The target was a DUF995 domain-containing protein from Rhodovulum.

Target sequence: MILFVLAGCVDHTSSGAARGDAKFLSGDEILTKVIDQPLSTNVPSVWVFRSDGVEYSVGTKGHHWAAKGRWWLDGDVLCWQGVNNLLKTGRESGQILVTEITPYGPRCSRVVETPGGFEMTRTAKASSMQNWGLRKIDSMPAEPAVVVSQAEN

Starting minibinder sequence: SIAELRADLERDIEWILDDVEAGNYDLDGLDISGYSPEVQDFLIYIKSFVYMLLPNGDDADVDYIRSRLYEKMDDFLEEIA

The two are predicted to dock like this:
Amino acid sequence: MILFVLAGCVDHTSSGAARGDAKFLSGDEILTKVIDQPLSTNVPSVWVFRSDGVEYSVGTKGHHWAAKGRWWLDGDVLCWQGVNNLLKTGRESGQILVTEITPYGPRCSRVVETPGGFEMTRTAKASSMQNWGLRKIDSMPAEPAVVVSQAEN
Amino acid sequence: SIAELRADLERDIEWILDDVEAGNYDLDGLDISGYSPEVQDFLIYIKSFVYMLLPNGDDADVDYIRSRLYEKMDDFLEEIA
Repeated sequence: MILFVLAGCVDHTSSGAARGDAKFLSGDEILTKVIDQPLSTNVPSVWVFRSDGVEYSVGTKGHHWAAKGRWWLDGDVLCWQGVNNLLKTGRESGQILVTEITPYGPRCSRVVETPGGFEMTRTAKASSMQNWGLRKIDSMPAEPAVVVSQAEN
Repeated sequence: SIAELRADLERDIEWILDDVEAGNYDLDGLDISGYSPEVQDFLIYIKSFVYMLLPNGDDADVDYIRSRLYEKMDDFLEEIA
């Protein structure tokens, strides 16, 4: 019997109680603090929730993906939905190939303010996944091209 | 050798799948620094694939992910052979 599974379960027991002192943002605070603020993430990526309702992200630190979709507020809850592309650099002159097209969402979370950024839940199964760790950055990443249908693969 | 590399990659893939199945999703916990740059790029590519598929609120489809990762490994090894 391997105890590693039990250790994973223990990691989730602290999450709910620890957030009792968390500063949850209202919908108005999300609009003023999060929208149009470029973010880096612990997944890792750069991510933008743009004021026109578009959200987009690009993998960083060598990660090979790009995503684009829409975001909206449901009261104080930030939601988003879109399409991911998994990218591969071809051996011929560095051409970029879309190797996977994967829809995502709707994903929804309240937003917690942290020193230097924010935190959001990655999954509705609250005890089993790491949160999004979001850190404010200064540079606005370019919106990526994202293929939404497999006919263009 | 390609056979030794395959064995190493299979071990790393199964480590990733165990982490996903446990719900931890700490895929950057896998140390890949000992591989050549080309192999490291491949491993980052498959980690990106797994991050894309991690569910929004649902359990991961580990059997599907396993089959796709092995397919990608086979393709990579054939490419560099």

All structures and outcomes described here were computed from models of the binding interface, and none was measured.

## Mutant 1: positions 44 and 53

Per the model, Ile44Val with Leu53Met, both in the binder's second helix, probably left recognition of the target intact. Ile44 had rested against target Gly62 and His63, whereas the shorter valine reached only His63. Leu53 had no stable contact, and methionine merely grazed target Thr102. The starting design remained the current lead.

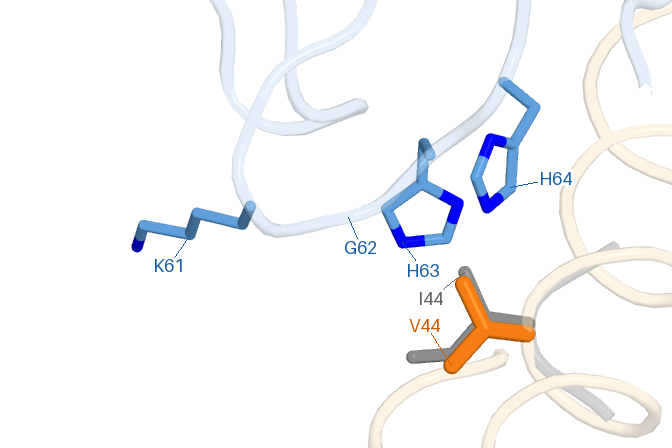
Ile44Val beside target Lys61 to His64, with the old side chain gray, the new one orange and target residues blue. Here and below, any dashes link polar atoms that lie close in one sampled model; the text goes by what most predictions agree on, which may be fewer bonds.

## Mutant 2: positions 56 and 57

The predicted consequence of the loop substitutions Asn56Glu and Gly57Trp was essentially unchanged binding. Glu56 turned packing against target Arg107 into a salt bridge, while Trp57 lost glycine's backbone hydrogen bond to target Thr123. The binder also shifted, bringing its Tyr25 onto target Ser128 and its Tyr51 onto target Trp65. Gains and losses may have cancelled, and neither substitution was kept.

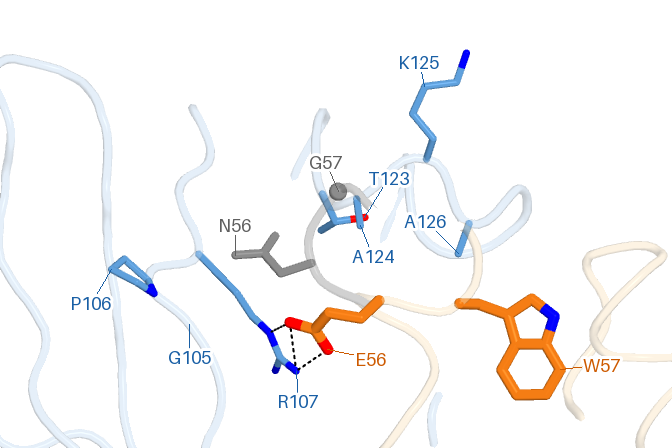
Asn56Glu and Gly57Trp near target Arg107, Thr123 and Lys125.

## Mutant 3: positions 27, 44 and 52

By the model's reckoning, the Leu27Phe, Ile44Tyr and Met52Ile mutant bound more strongly than the current lead. Tyr44 lay against target Lys61 instead of Gly62 and His63. Ile52 kept methionine's contacts with target Trp65, Asn84 and Leu86 but exchanged Asn85 for Thr102. In the loop, Phe27 brushed target Val43, where leucine had no partner. A ring can cover lysine's aliphatic stem, and isoleucine is less flexible than methionine, but no one substitution could be credited. All three were carried forward.

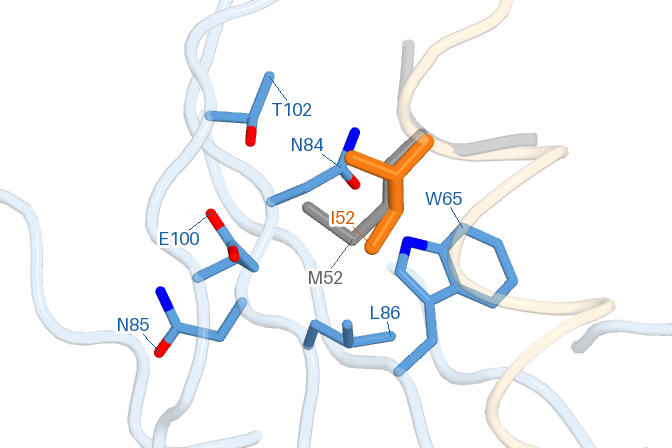
Met52Ile among target Trp65, Asn84, Leu86 and Thr102.

## Mutant 4: positions 49 and 54

When Phe49Ile and Leu54Trp were modeled, the complex was greatly destabilized. In helix 2, Phe49 had spanned target Leu86 and Glu100, but isoleucine reached only Leu86. Loop residue 54 traded a glancing contact with target Arg122 for one with Gln130. Binder Tyr45, Ser48 and Lys72 also lost packing, suggesting a wider loosening. The pair was discarded.

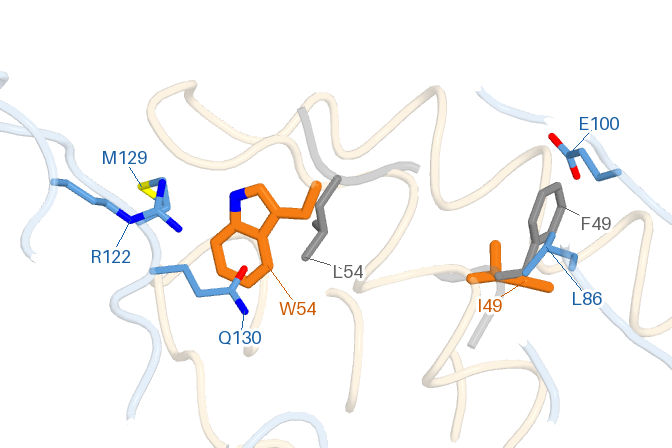
Phe49Ile and Leu54Trp with target Leu86, Glu100, Arg122 and Gln130.

## Mutant 5: positions 38, 45 and 68

Per the model, Glu38Trp, Tyr45Phe and Arg68Tyr together probably impaired recognition severely. No reliable pose emerged, and the current lead stood. Binder Glu38 and Arg68 had formed salt bridges with target Arg91 and Glu100, respectively. Tyr45, in helix 2, had nestled among target His64, Leu86, Leu87 and Lys88 and hydrogen-bonded to Thr99. Both charges and the hydroxyl went at once, so their costs could not be separated.

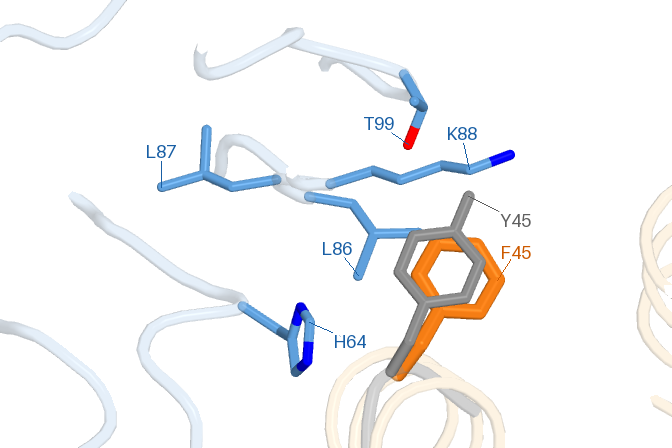
Tyr45Phe, superimposed on the earlier design's pose, near target His64, Leu86 and Thr99.

## Mutant 6: positions 24 and 68

The computed consequence of Asn24Tyr with Arg68Lys was strengthened binding. Loop residue 24 had no consistent target contact before or after, and Lys68, in helix 3, preserved arginine's salt bridge to target Glu100. The contacts therefore did not explain the gain. This mutant became the current lead.

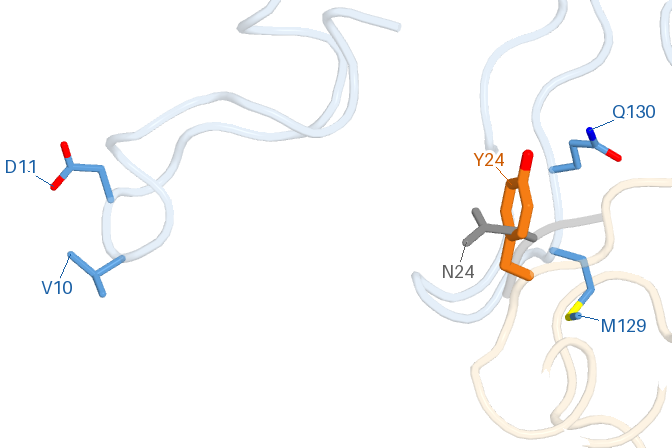
Asn24Tyr with target Val10, Asp11, Met129 and Gln130.

## Mutant 7: positions 24, 49 and 79

By the model's reckoning, the Tyr24Phe, Phe49Lys and Glu79Ser mutant was a far weaker binder than the current lead. It could not be placed with confidence and was dropped. Tyr24 had no stable contact to lose, but Glu79, in helix 3, had paired with target Lys88 and leaned on Arg91. Removing that acid, or putting a charge where Phe49 had covered target Leu86, could each have been costly.

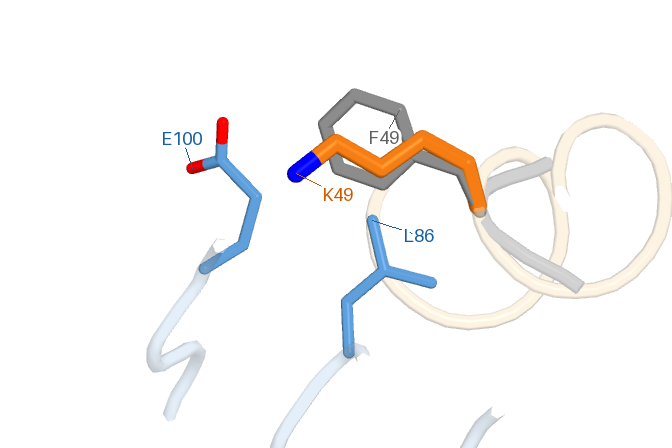
Phe49Lys, overlaid on the earlier design's pose, with target Leu86 and Glu100.

## Mutant 8: position 49

When Phe49Leu was modeled alone, the complex was strongly destabilized. Like isoleucine, leucine held target Leu86 but lost Glu100. Farther away, binder Phe27 came off target Pro44 and Lys61, and binder Asp28 lost its salt bridge to that lysine. New contacts from binder Tyr25 and Asp59 to target Gln130 and Lys125 did not compensate. Hydrophobicity alone seemed insufficient without the ring's reach and flat shape, and Phe49 stayed.

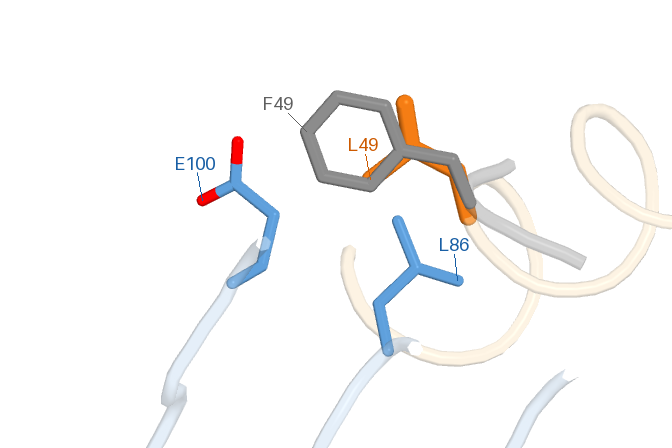
Phe49Leu beside target Leu86 and Glu100.

## Mutant 9: position 44

Per the model, Tyr44Asn probably impaired recognition badly. Tyrosine had lain against target Lys61, and with asparagine there was no trustworthy pose. Since isoleucine and valine had both been tolerated in earlier designs, the position apparently needed nonpolar surface that a short amide could not supply. Tyr44 was retained.

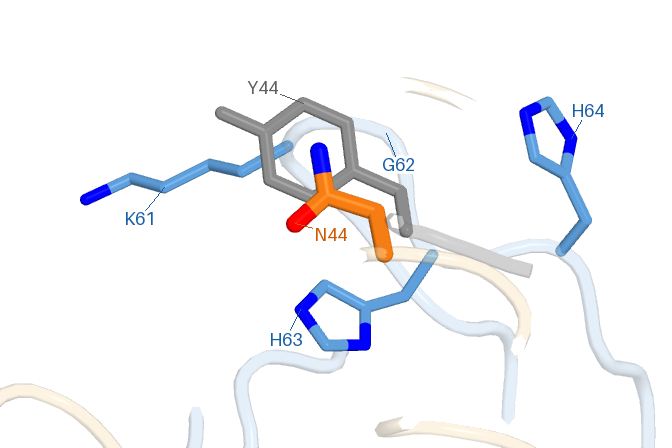
Tyr44Asn near target Lys61, Gly62, His63 and His64.

## Mutant 10: positions 51 and 79

The predicted consequence of Tyr51Phe with Glu79Lys was greatly weakened binding, with no dependable pose. Tyr51, in helix 2, had contacted target Val43, Trp65 and Trp132, and phenylalanine removed only its hydroxyl. Lys79 reversed a charge beside target Lys88 and Arg91. Repulsion was a plausible cause, though the hydroxyl could also have mattered. Neither substitution was kept.

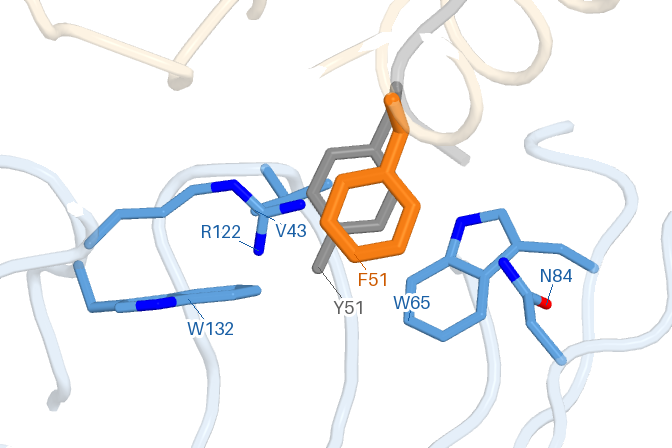
Tyr51Phe among target Val43, Trp65 and Trp132.

## Mutant 11: position 25

By the model's reckoning, the Tyr25Phe mutant was a stronger binder than the current lead. This loop residue went from skimming target Gln130 to skimming Arg122 and Ser128. Binder Tyr51 now hydrogen-bonded to target Trp132 instead of packing against it, but binder Ile52 lost target Thr102, and binder Glu71 approached the like-charged target Glu100. These mixed changes offered no clear explanation. Phe25 was carried forward.

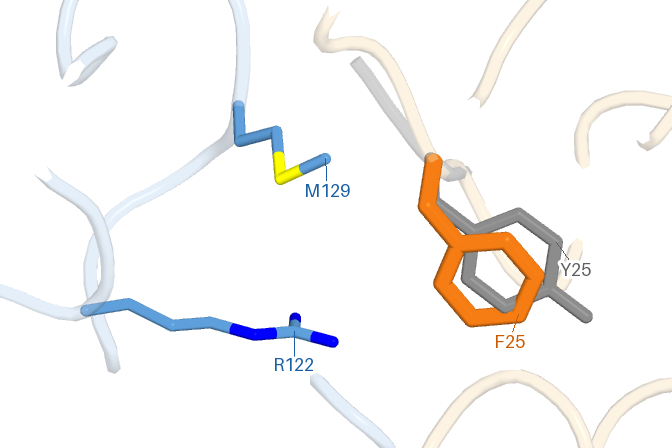
Tyr25Phe with target Arg122 and Met129.

## Mutant 12: positions 24, 25 and 45

When Tyr24Ile, Phe25Val and Tyr45Asn were modeled, the complex was severely destabilized, and its arrangement became uncertain. In the current lead, Tyr24 had settled against target Ser128, while Phe25 made only light contacts. Asn45 was probably too small to fill tyrosine's place between target His64 and Leu86 to Lys88, although three rings were removed together. The mutant was set aside.

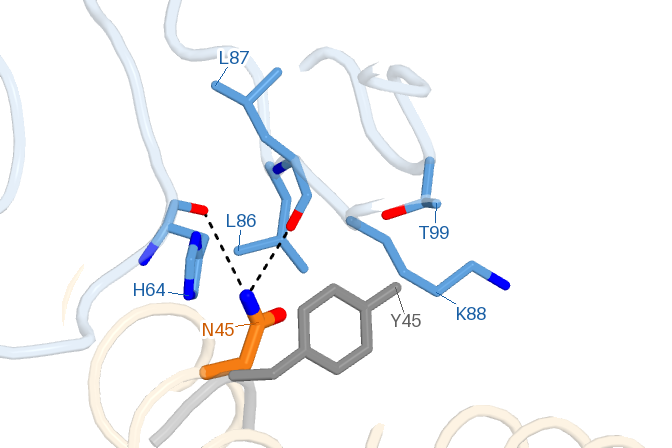
Tyr45Asn with target His64, Leu86, Lys88 and Thr99.

## Mutant 13: positions 25, 45 and 79

Per the model, Phe25Ile, Tyr45Asp and Glu79Trp probably impaired recognition drastically. Without a credible pose, the reasons could only be inferred. Asp45 would put a short, charged side chain beside target Leu86 and Leu87, and Trp79 could not form the salt bridge to target Lys88. The part played by Ile25 was unknown, and the current lead stood.

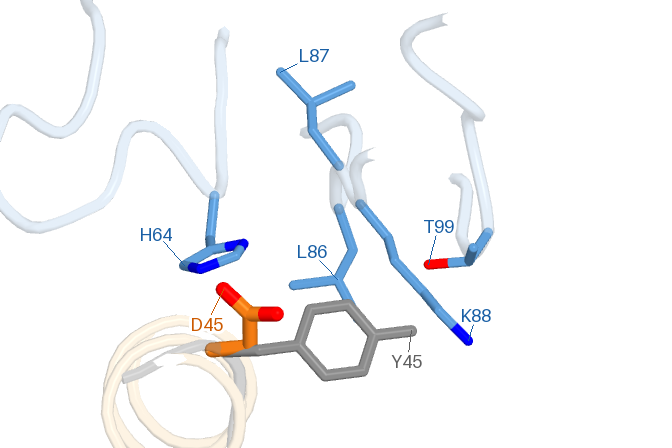
Tyr45Asp, placed on the earlier design's pose, near target Leu86, Leu87 and Lys88.

## Mutant 14: positions 51, 53 and 57

The computed consequence of Tyr51Trp, Leu53Val and Gly57Leu was weakened binding. Trp51 kept target Val43 and reached Arg122 but lost Trp65 and the hydrogen bond to Trp132, perhaps because the larger ring fitted poorly. Val53 still grazed target Thr102, while Leu57 lost glycine's faint contact with target Thr123 and Ala124. Binder Asn56 left target Arg107 to hydrogen-bond to the Pro103 backbone. None of the substitutions was adopted.

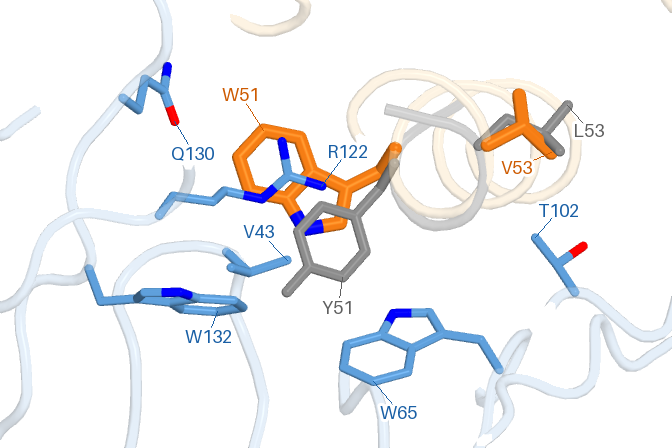
Tyr51Trp and Leu53Val with target Val43, Trp65, Thr102 and Trp132.

## Mutant 15: position 24

By the model's reckoning, the Tyr24Arg mutant bound more weakly than the current lead. Arginine gave up the packing on target Ser128 without finding another partner, and binder Tyr51 lost its hydrogen bond to target Trp132. A ring may have seated this loop better than arginine or the original asparagine. Tyr24 stayed.

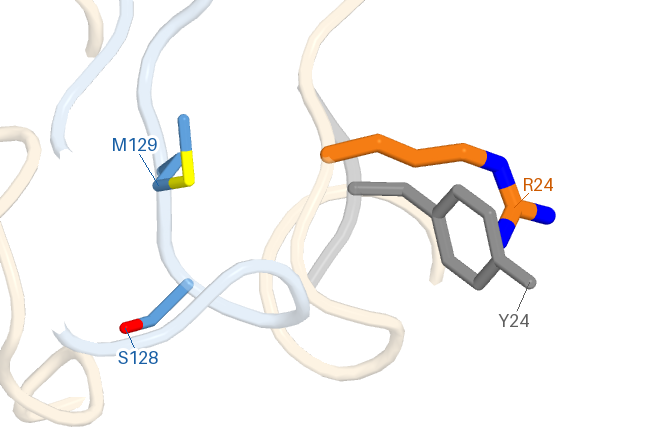
Tyr24Arg near target Ser128 and Met129.

## Mutant 16: position 72

When Lys72Tyr was modeled, the complex was destabilized. From helix 3, Lys72 had both packed against target Glu100 and formed a salt bridge with it, whereas tyrosine offered only a hydrogen bond. Binder Leu54 and Asn56 also slipped off target Met129 and Arg107. A neutral donor seemed a poor replacement for the positive charge, and Lys72 was retained.

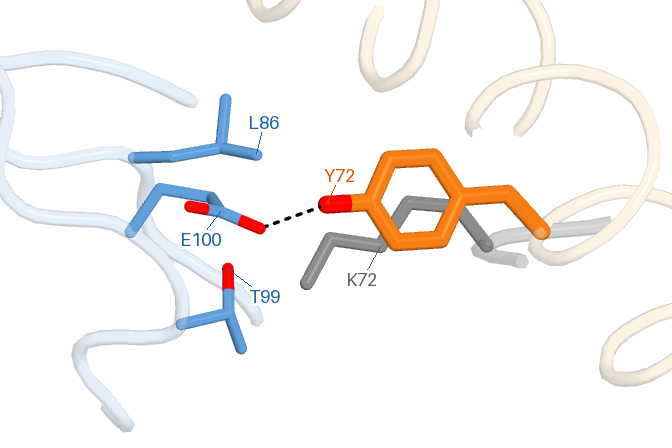
Lys72Tyr with target Leu86, Thr99 and Glu100.

## Mutant 17: position 68

Per the model, Lys68Gly probably left recognition intact. The salt bridge from this position to target Glu100 disappeared, as did binder Tyr51's hydrogen bond to target Trp132, so neither seemed essential. Binder Glu71 also no longer crowded Glu100, which may have offset the losses. The substitution was not carried forward.

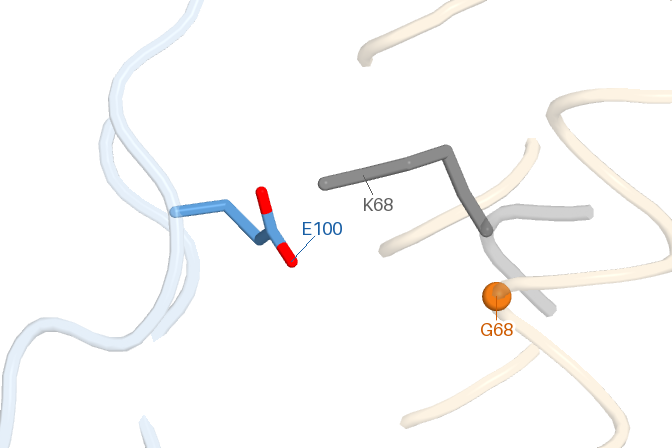
Lys68Gly beside target Glu100.

## The resulting design

The best design was mutant 11, carrying Asn24Tyr, Tyr25Phe, Leu27Phe, Ile44Tyr, Met52Ile and Arg68Lys. It was predicted to bind far better than the starting design, through a confidently modeled interface.

Final sequence: SIAELRADLERDIEWILDDVEAGYFDFDGLDISGYSPEVQDFLYYIKSFVYILLPNGDDADVDYIRSKLYEKMDDFLEEIA

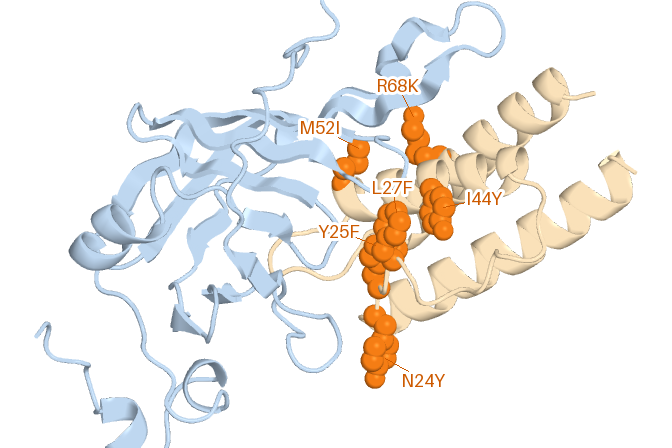
The final complex, with the target pale blue, the binder pale orange and side chains that differ from the start as orange spheres.

The predictions favored an aromatic face on binder helix 2. Single substitutions gave the firmest evidence: phenylalanine at 49, across target Leu86 and Glu100, and nonpolar surface at 44, where tyrosine covered target Lys61. Combined substitutions suggested keeping binder Tyr45 against target Leu86 to Lys88 and Thr99, and binder Tyr51 and Ile52 around target Trp65. In the preceding binder loop, the models preferred Tyr24 and Phe25.

Around that face, they favored complementary charges: binder Lys72 opposite target Glu100 and, less certainly, binder Glu38 and Glu79 opposite target Arg91 and Lys88. Position 68 tolerated even glycine. They disfavored aliphatic replacements at 49, a short polar residue at 44, arginine at 24 and tyrosine at 72, along with every tested combination that replaced Tyr45 or Glu79.